Mutating a helical minibinder against a GspE N-terminal domain-containing protein

The starting design is an 82-residue minibinder that lays two helices and their connecting loop against its target, a type II secretion system protein GspE N-terminal domain-containing protein from Chloroflexota. Every structure and effect on binding here is a prediction model's judgment, not a measurement.

Target: MTTLTEATVQDVQLELIRRLNYNALDGERVVKDLLAHRELWRAAMIDRFCFSRPGKLPALGLLKLRDLPDNFWNADTLYVLTPNSESAHKLAQLAEEWGGMVLVHKDREDIESALGGYGYDAAIVSVWWD

Starting binder: SALNAFRLRVLNRKLREVAENRAALKQMEKDGVSEDSFAYDKTWNDAMVPKVRIKEAVALLLKGGAPEMTPETVRAIMQAIQ

Predicted structure:
Amino acid sequence: MTTLTEATVQDVQLELIRRLNYNALDGERVVKDLLAHRELWRAAMIDRFCFSRPGKLPALGLLKLRDLPDNFWNADTLYVLTPNSESAHKLAQLAEEWGGMVLVHKDREDIESALGGYGYDAAIVSVWWD
Amino acid sequence: SALNAFRLRVLNRKLREVAENRAALKQMEKDGVSEDSFAYDKTWNDAMVPKVRIKEAVALLLKGGAPEMTPETVRAIMQAIQ
């Protein structure tokens, strides 16, 4: 058992994921599977997909904030950073069992734009639950 | 397949969401609701977010060989979310 003082930020993200249990999303299974396959990924986070106009708060993106008093991280999209496309495809096969919509993102320009100039051979697997 | 059936259910739900939120925006415009109001901004985002998910679902259904994703159907979906 890791205390909060000893936890990494990645550990905290995994705990946020693990606590989710709604619709088809079984956070305990997702974290168990991620930890069993640590060689396939570098980082994992879960967030709420949103879209906003310039100068406006991210509508629906702050459901995470709204629901904190209820001890609920209201997120719907898992992003997993992988070291290459091969690992991303293997992870995506695993993720198909998690009940969400699984996408593999390996377009270099898209990845670099999203990550702010991240290195070569990175890919991202996204999983979203409706 | 079961995976394609699941993906189709998600796609159809998102298409309904787009249609409903677009109708709500038209009603707000008719009622004189400001484009700067929270209600308008929220409804606009509720109409926009599902469009992204629809494109993702269509891509997955095409990759999965779903027979429902004919070129005519894909074109109709893209027009509907334009």

Target residues are labelled as such, and all others are the binder's. On helix 1, Phe6 and Val10 lie against target Met101, while Arg13 and Lys14 pair with target Asp130. On helix 2, Trp44, Met48, Val49 and Val52 cover the patch around target Phe49 and Phe51, and Arg53 and Glu56 meet target Trp128. Each trial is compared with the parent sequence, the best design up to that point.

Trial 1, p.Asp41Asn/p.Arg53Leu/p.Ala57Leu, comes out far behind in the prediction, with no reliable placement of the binder. Arg53 normally rests on target Phe49 and Trp128, with a salt bridge to target Asp76 and a hydrogen bond to target Thr77. Leucine cannot make those polar links, though the other mutations may also contribute.

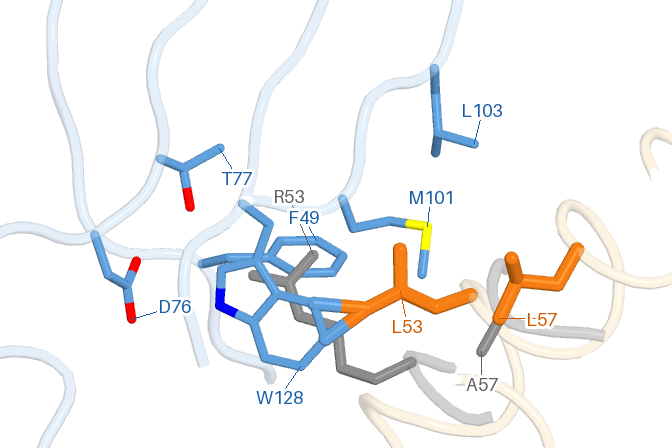
Mutations p.Arg53Leu/p.Ala57Leu, old side chains gray and new ones orange, with target Phe49, Asp76, Thr77 and Trp128 in blue. Here and below, any dashes link polar atoms that lie close in one sampled model; the description keeps to bonds found in a majority of the models.

Trial 2, p.Leu3Lys/p.Met48Glu/p.Ala57Val, is predicted to stabilize the complex and becomes the parent sequence. Ala57 only grazes target Met101, whereas valine sits against target Met101 and Trp128, plausibly filling a hydrophobic gap. Lys3 makes fuller contact with the oppositely charged target Glu96, although Arg7 loses its salt bridge there. Glu48 stays on target Phe51, and Phe38 gains target Ala59.

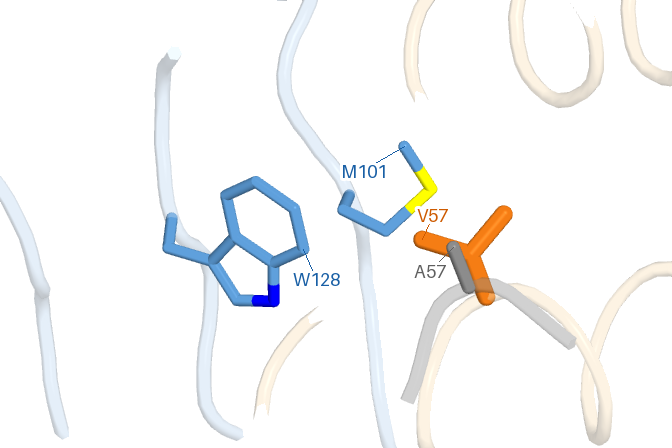
Mutation p.Ala57Val beside target Met101 and Trp128.

With p.Phe6Lys/p.Asp41Glu/p.Thr43Val/p.Pro50Ala in trial 3, predicted affinity rises, and all four carry forward. Lys6 keeps the contact with target Met101 and adds hydrogen bonds to the backbone of target Gly99 and Gly100. Glu41 preserves a salt bridge to target Arg53. Positions 43 and 50 make no lasting target contact, but removing a proline may steady helix 2.

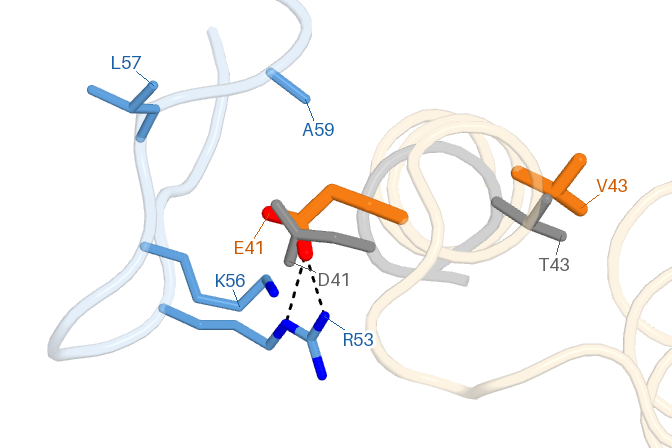
Mutations p.Asp41Glu/p.Thr43Val with target Arg53, Lys56 and Ala59.

Trial 4, p.Glu41Asn/p.Asn45Met, is less likely to bind, by the model. The salt bridge to target Arg53 becomes a hydrogen bond. Met45 reaches target Leu60 but gives up asparagine's hydrogen bond to the backbone of target Phe51, so the added packing seems not to repay the polar losses.

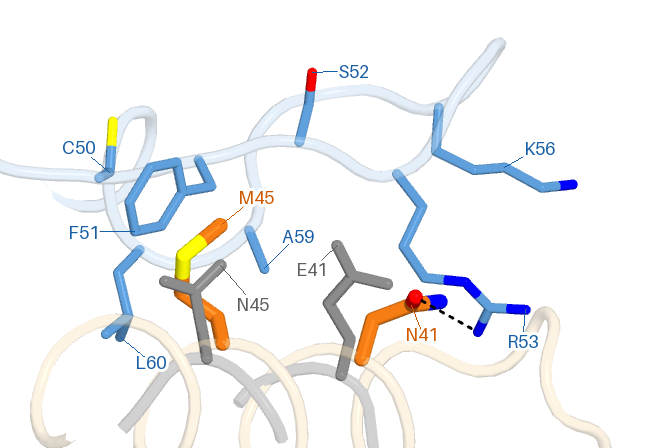
Mutations p.Glu41Asn/p.Asn45Met with target Phe51, Arg53 and Leu60.

In trial 5, p.Glu56Ile/p.Leu60Tyr, predicted affinity falls sharply, and the model finds no dependable binding arrangement. Isoleucine cannot reproduce the hydrogen bond from Glu56 to target Trp128, and tyrosine may be too bulky where Leu60 skims target Met101, Val102 and Leu103.

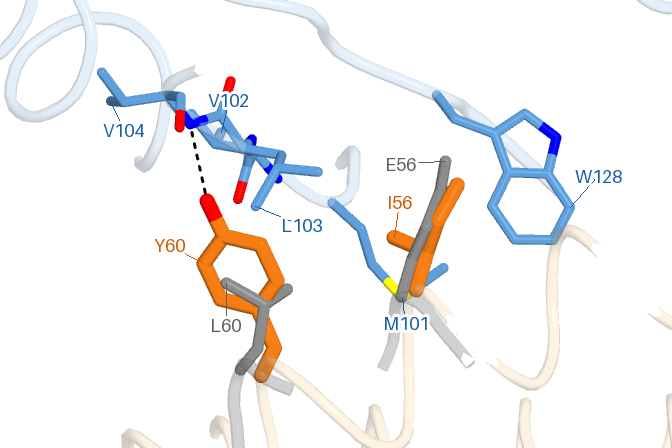
Mutations p.Glu56Ile/p.Leu60Tyr near target Met101, Leu103 and Trp128.

Trial 6, p.Glu35Gln/p.Glu48Asp/p.Val57Phe, is predicted to destabilize the complex greatly. The binder's position becomes uncertain, so the new contacts are unknown. One possibility is that phenylalanine overfills valine's space against target Met101 and Trp128.

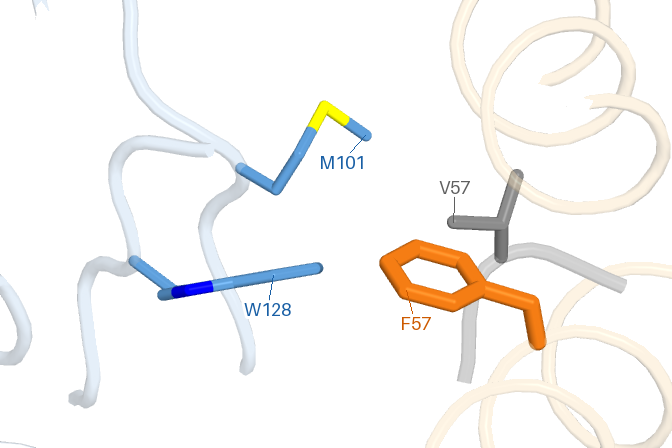
Mutation p.Val57Phe with target Met101 and Trp128.

Trial 7 brings p.Lys3His/p.Val49Met and lands far behind in the prediction. His3 still touches target Glu96. Met49 keeps target Phe49 and Phe51 and adds target Cys50, while Val57 loses target Met101. The longer side chain may shift helix 2, but the contacts hardly explain so large a drop.

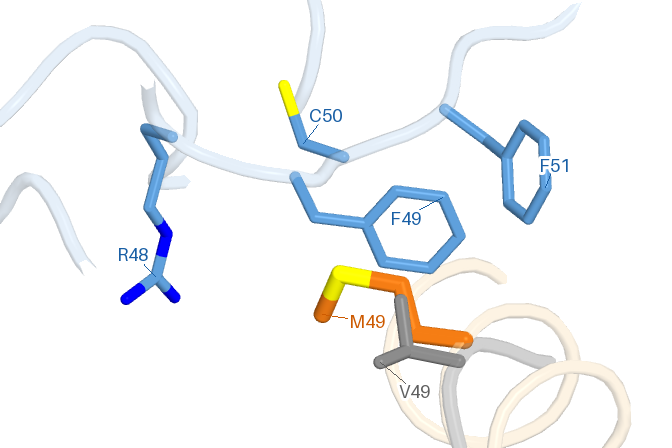
Mutation p.Val49Met beside target Phe49, Cys50 and Phe51.

With p.Asp36Glu/p.Glu56Trp in trial 8, predicted affinity falls. Trp56 spreads over target Phe49, Leu103, His105 and Trp128 but lacks glutamate's hydrogen bond to the last of these. In the loop, Glu36 retains a salt bridge to target Lys56 and loses a backbone hydrogen bond to it. Broader contact apparently does not guarantee a better fit.

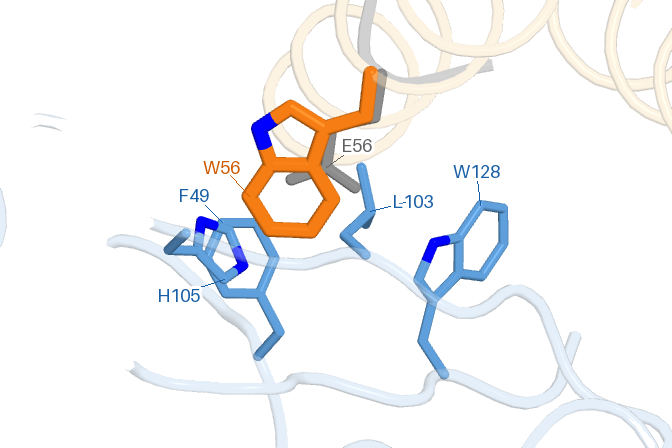
Mutation p.Glu56Trp among target Phe49, Leu103, His105 and Trp128.

Trial 9, p.Lys14Leu/p.Arg53Trp, is much less likely to bind, by the model, which cannot place it with confidence. The mutations remove the lysine that pairs with target Asp130 and the arginine that hydrogen-bonds to target Thr77. Hydrophobic replacements probably suit these polar partners poorly.

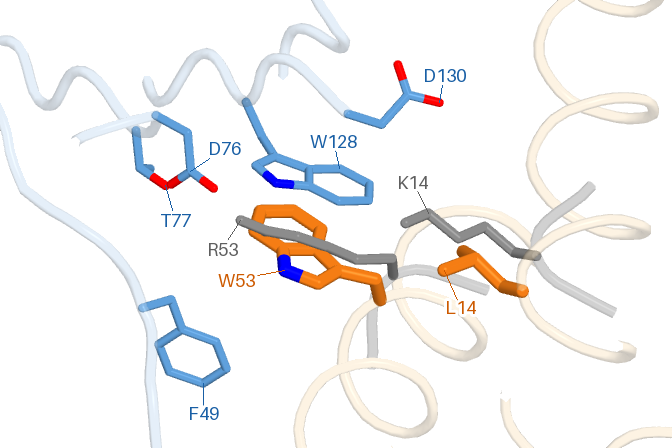
Mutations p.Lys14Leu/p.Arg53Trp with target Phe49, Thr77, Trp128 and Asp130.

Trial 10, p.Lys6Arg/p.Asp36Glu/p.Glu41Thr, comes out about level in the prediction, so the parent sequence stays. Arg6 makes the same hydrogen bonds as lysine, and Glu36 still pairs with target Lys56. Thr41 gives up the salt bridge to target Arg53, suggesting that this link is dispensable or is offset here.

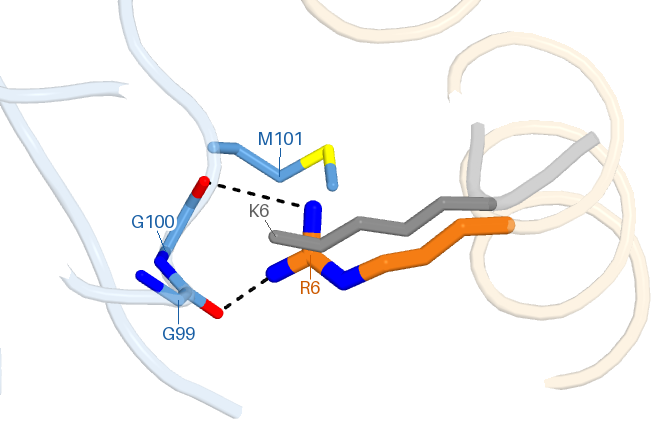
Mutation p.Lys6Arg beside target Gly99, Gly100 and Met101.

In trial 11, p.Glu41Leu/p.Arg53Gly, predicted affinity drops steeply and no trustworthy complex emerges. Leucine cannot form the salt bridge to target Arg53. Glycine removes the side chain lying on target Phe49 and Trp128, and may also loosen the helix.

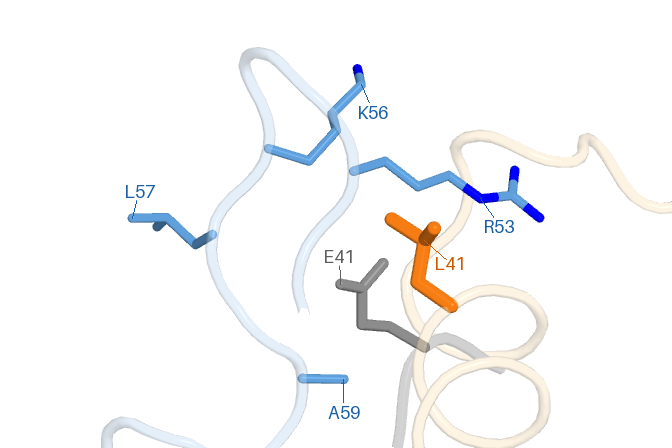
Mutation p.Glu41Leu near target Arg53, Lys56 and Ala59.

Trial 12, p.Lys3Glu/p.Asp36Ala/p.Glu48Gln/p.Val57Ile, is predicted to destabilize the complex severely. Glu3 puts a negative charge beside target Glu96, and Ala36 forfeits the salt bridge to target Lys56. Ile57 keeps target Trp128 but loses target Met101, while Gln48 remains on target Phe51. Poorer charge matching is a likely contributor.

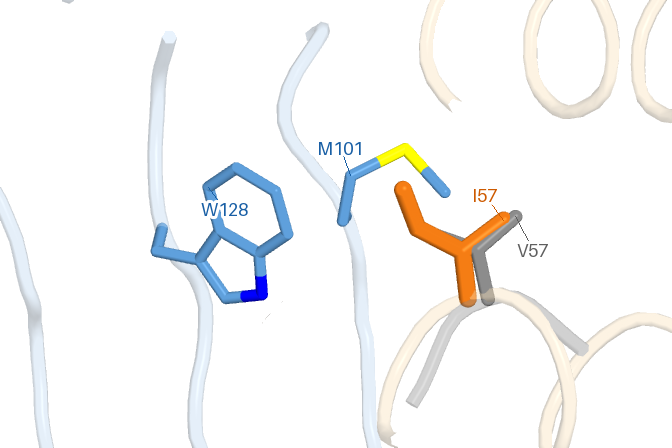
Mutation p.Val57Ile with target Met101 and Trp128.

Trial 13, p.Arg53Ser/p.Leu60Tyr, trails far behind in the prediction and yields no convincing placement. Serine is presumably too short to cover target Phe49 and Trp128 while reaching target Thr77. Tyr60 also appears in trial 5, so either mutation could be responsible.

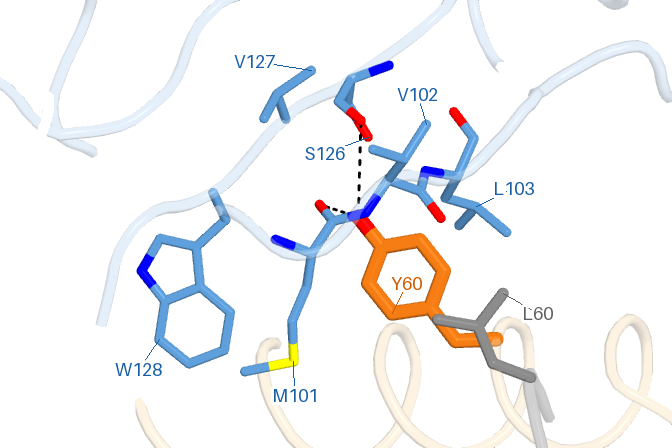
Mutation p.Leu60Tyr near target Met101, Val102 and Leu103.

With p.Lys3Tyr/p.Val10Gly/p.Asp36Glu, trial 14 is far less likely to bind, by the model. Gly10 loses valine's contact with target Trp128 and may weaken helix 1. Tyr3 stays on target Glu96, and Glu36 still pairs with target Lys56. New salt bridges from Lys6 and Arg7 to target Glu96 evidently do not compensate.

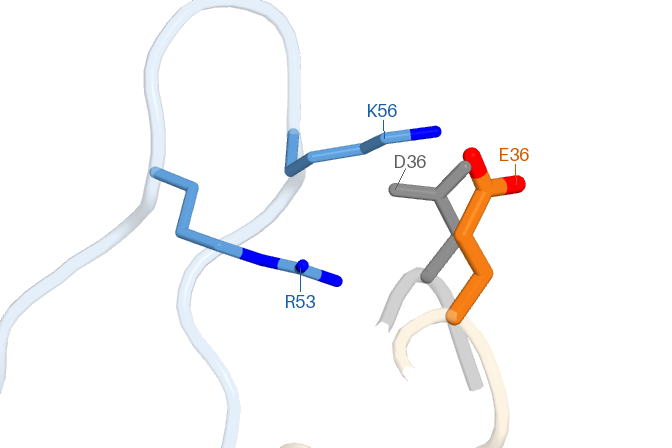
Mutation p.Asp36Glu with target Arg53 and Lys56.

Trial 15, p.Val10Thr/p.Ala47Leu, comes out ahead in the prediction and becomes the parent sequence. Threonine, similar in shape to valine, keeps target Trp128 and regains target Met101. Leu47 has no persistent target contact, so any effect it has is probably indirect. Elsewhere, Phe38 reaches target Leu63 and Glu41 adds a salt bridge to target Lys56. Neither mutation can be credited alone.

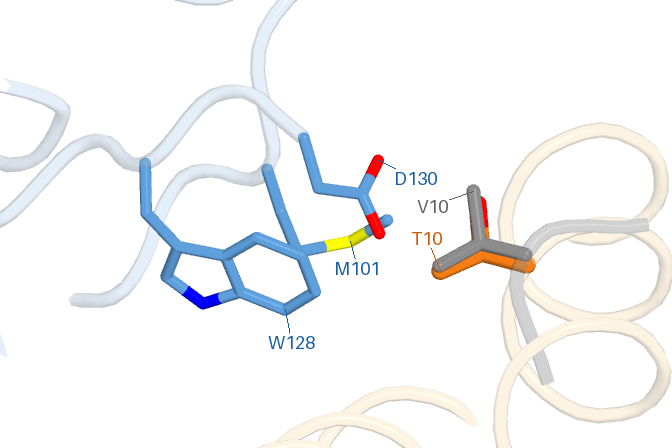
Mutation p.Val10Thr beside target Met101, Trp128 and Asp130.

In trial 16, p.Lys3Leu/p.Thr10Val/p.Glu41Asn/p.Val57Ala, predicted affinity falls. Positions 3 and 10 keep their partners. Asn41 trades salt bridges with target Arg53 and Lys56 for a hydrogen bond to the former, and Ala57 withdraws from target Trp128, making these the likelier causes.

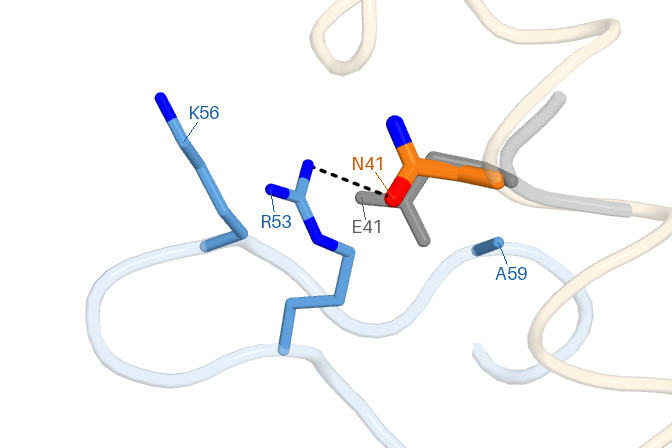
Mutation p.Glu41Asn with target Arg53, Lys56 and Ala59.

Trial 17, p.Val49Met/p.Val52Leu/p.Arg53Phe/p.Leu60Phe, is predicted to be strongly destabilizing, leaving the binding geometry unresolved. Larger side chains may crowd target Phe49 and Phe51 where the valines fit, and Phe53 cannot hydrogen-bond to target Thr77.

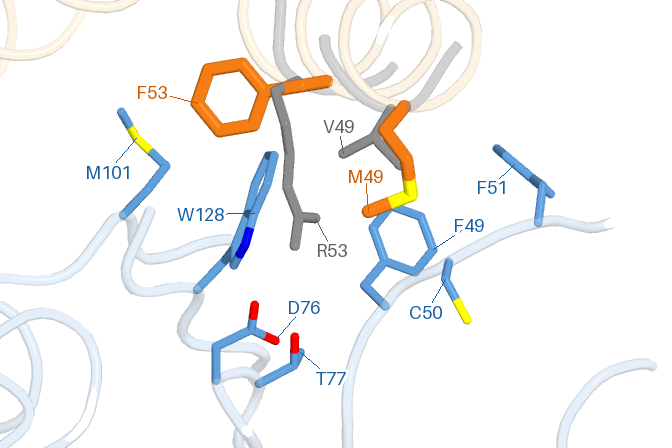
Mutations p.Val49Met/p.Arg53Phe with target Phe49, Phe51, Thr77 and Trp128.

Trial 18, p.Glu41Asp/p.Arg53Gln, falls far behind in the prediction. Gln53 still touches target Trp128 but loses target Phe49 and Thr77. Asp41 keeps the salt bridge to target Arg53 but not that to target Lys56. Both shorter side chains seem to lack reach.

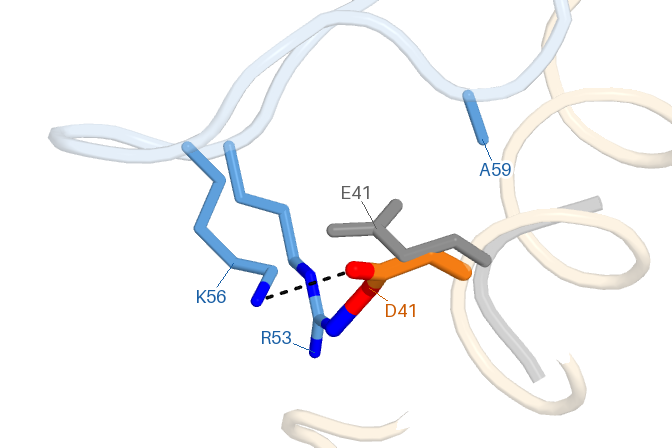
Mutation p.Glu41Asp near target Arg53, Lys56 and Ala59.

With p.Thr10Ile/p.Phe38Leu/p.Val49Thr in trial 19, predicted affinity falls a long way. Ile10 loses target Trp128, Leu38 loses target Leu63 and only brushes target Ala59, and Thr49 loses target Phe51. Thinner hydrophobic packing along both helices is a reasonable explanation.

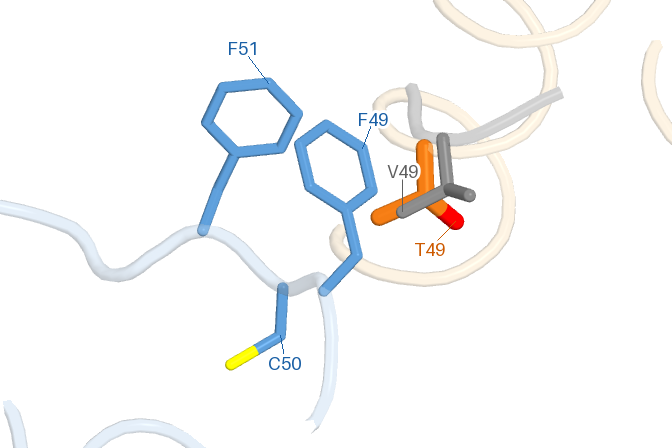
Mutation p.Val49Thr beside target Phe49, Cys50 and Phe51.

The best design overall comes from trial 15 and includes the mutations of trials 2 and 3. It is far ahead of the start in the prediction, with a confidently modelled interface.

Final binder: SAKNAKRLRTLNRKLREVAENRAALKQMEKDGVSEDSFAYEKVWNDLEVAKVRIKEVVALLLKGGAPEMTPETVRAIMQAIQ

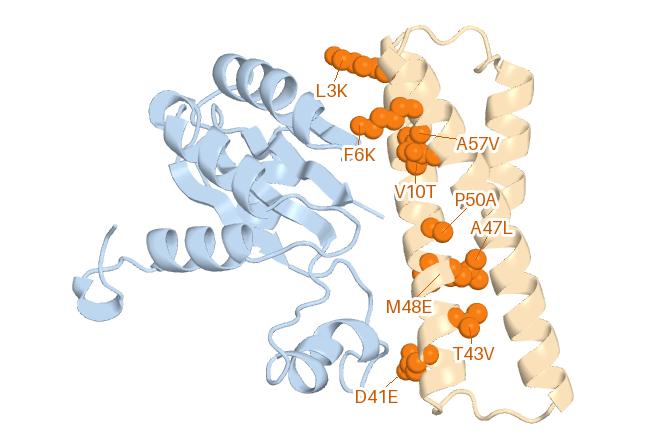
The final complex, target pale blue and binder pale orange, with side chains that differ from the start as orange spheres.

Against this target, the predictions favor compact side chains on the hydrophobic patches: Thr10 and Val57 on target Met101 and Trp128, and Val49 and Val52 on target Phe49 and Phe51. The larger Phe38 covers target Ala59 and Leu63. Binder Arg53 combines aromatic contact with a hydrogen bond to target Thr77, and every trial replacing it is predicted to be far worse, though none changes it alone.

Around these, the predictions favor matched polar partners: Lys3 by target Glu96, lysine or arginine at position 6 for the backbone at target Gly100, Arg13 and Lys14 for target Asp130, and Asp36 and Glu41 facing the loop carrying target Arg53 and Lys56. They also favor keeping the hydrogen bonds of Asn45 and Glu56. Since mutations always come in groups, the warnings are inferences: avoid extra bulk at positions 49, 57 and 60, glycine in the contacting helices, an acid at position 3, and hydrophobic replacements for hydrogen-bonding side chains.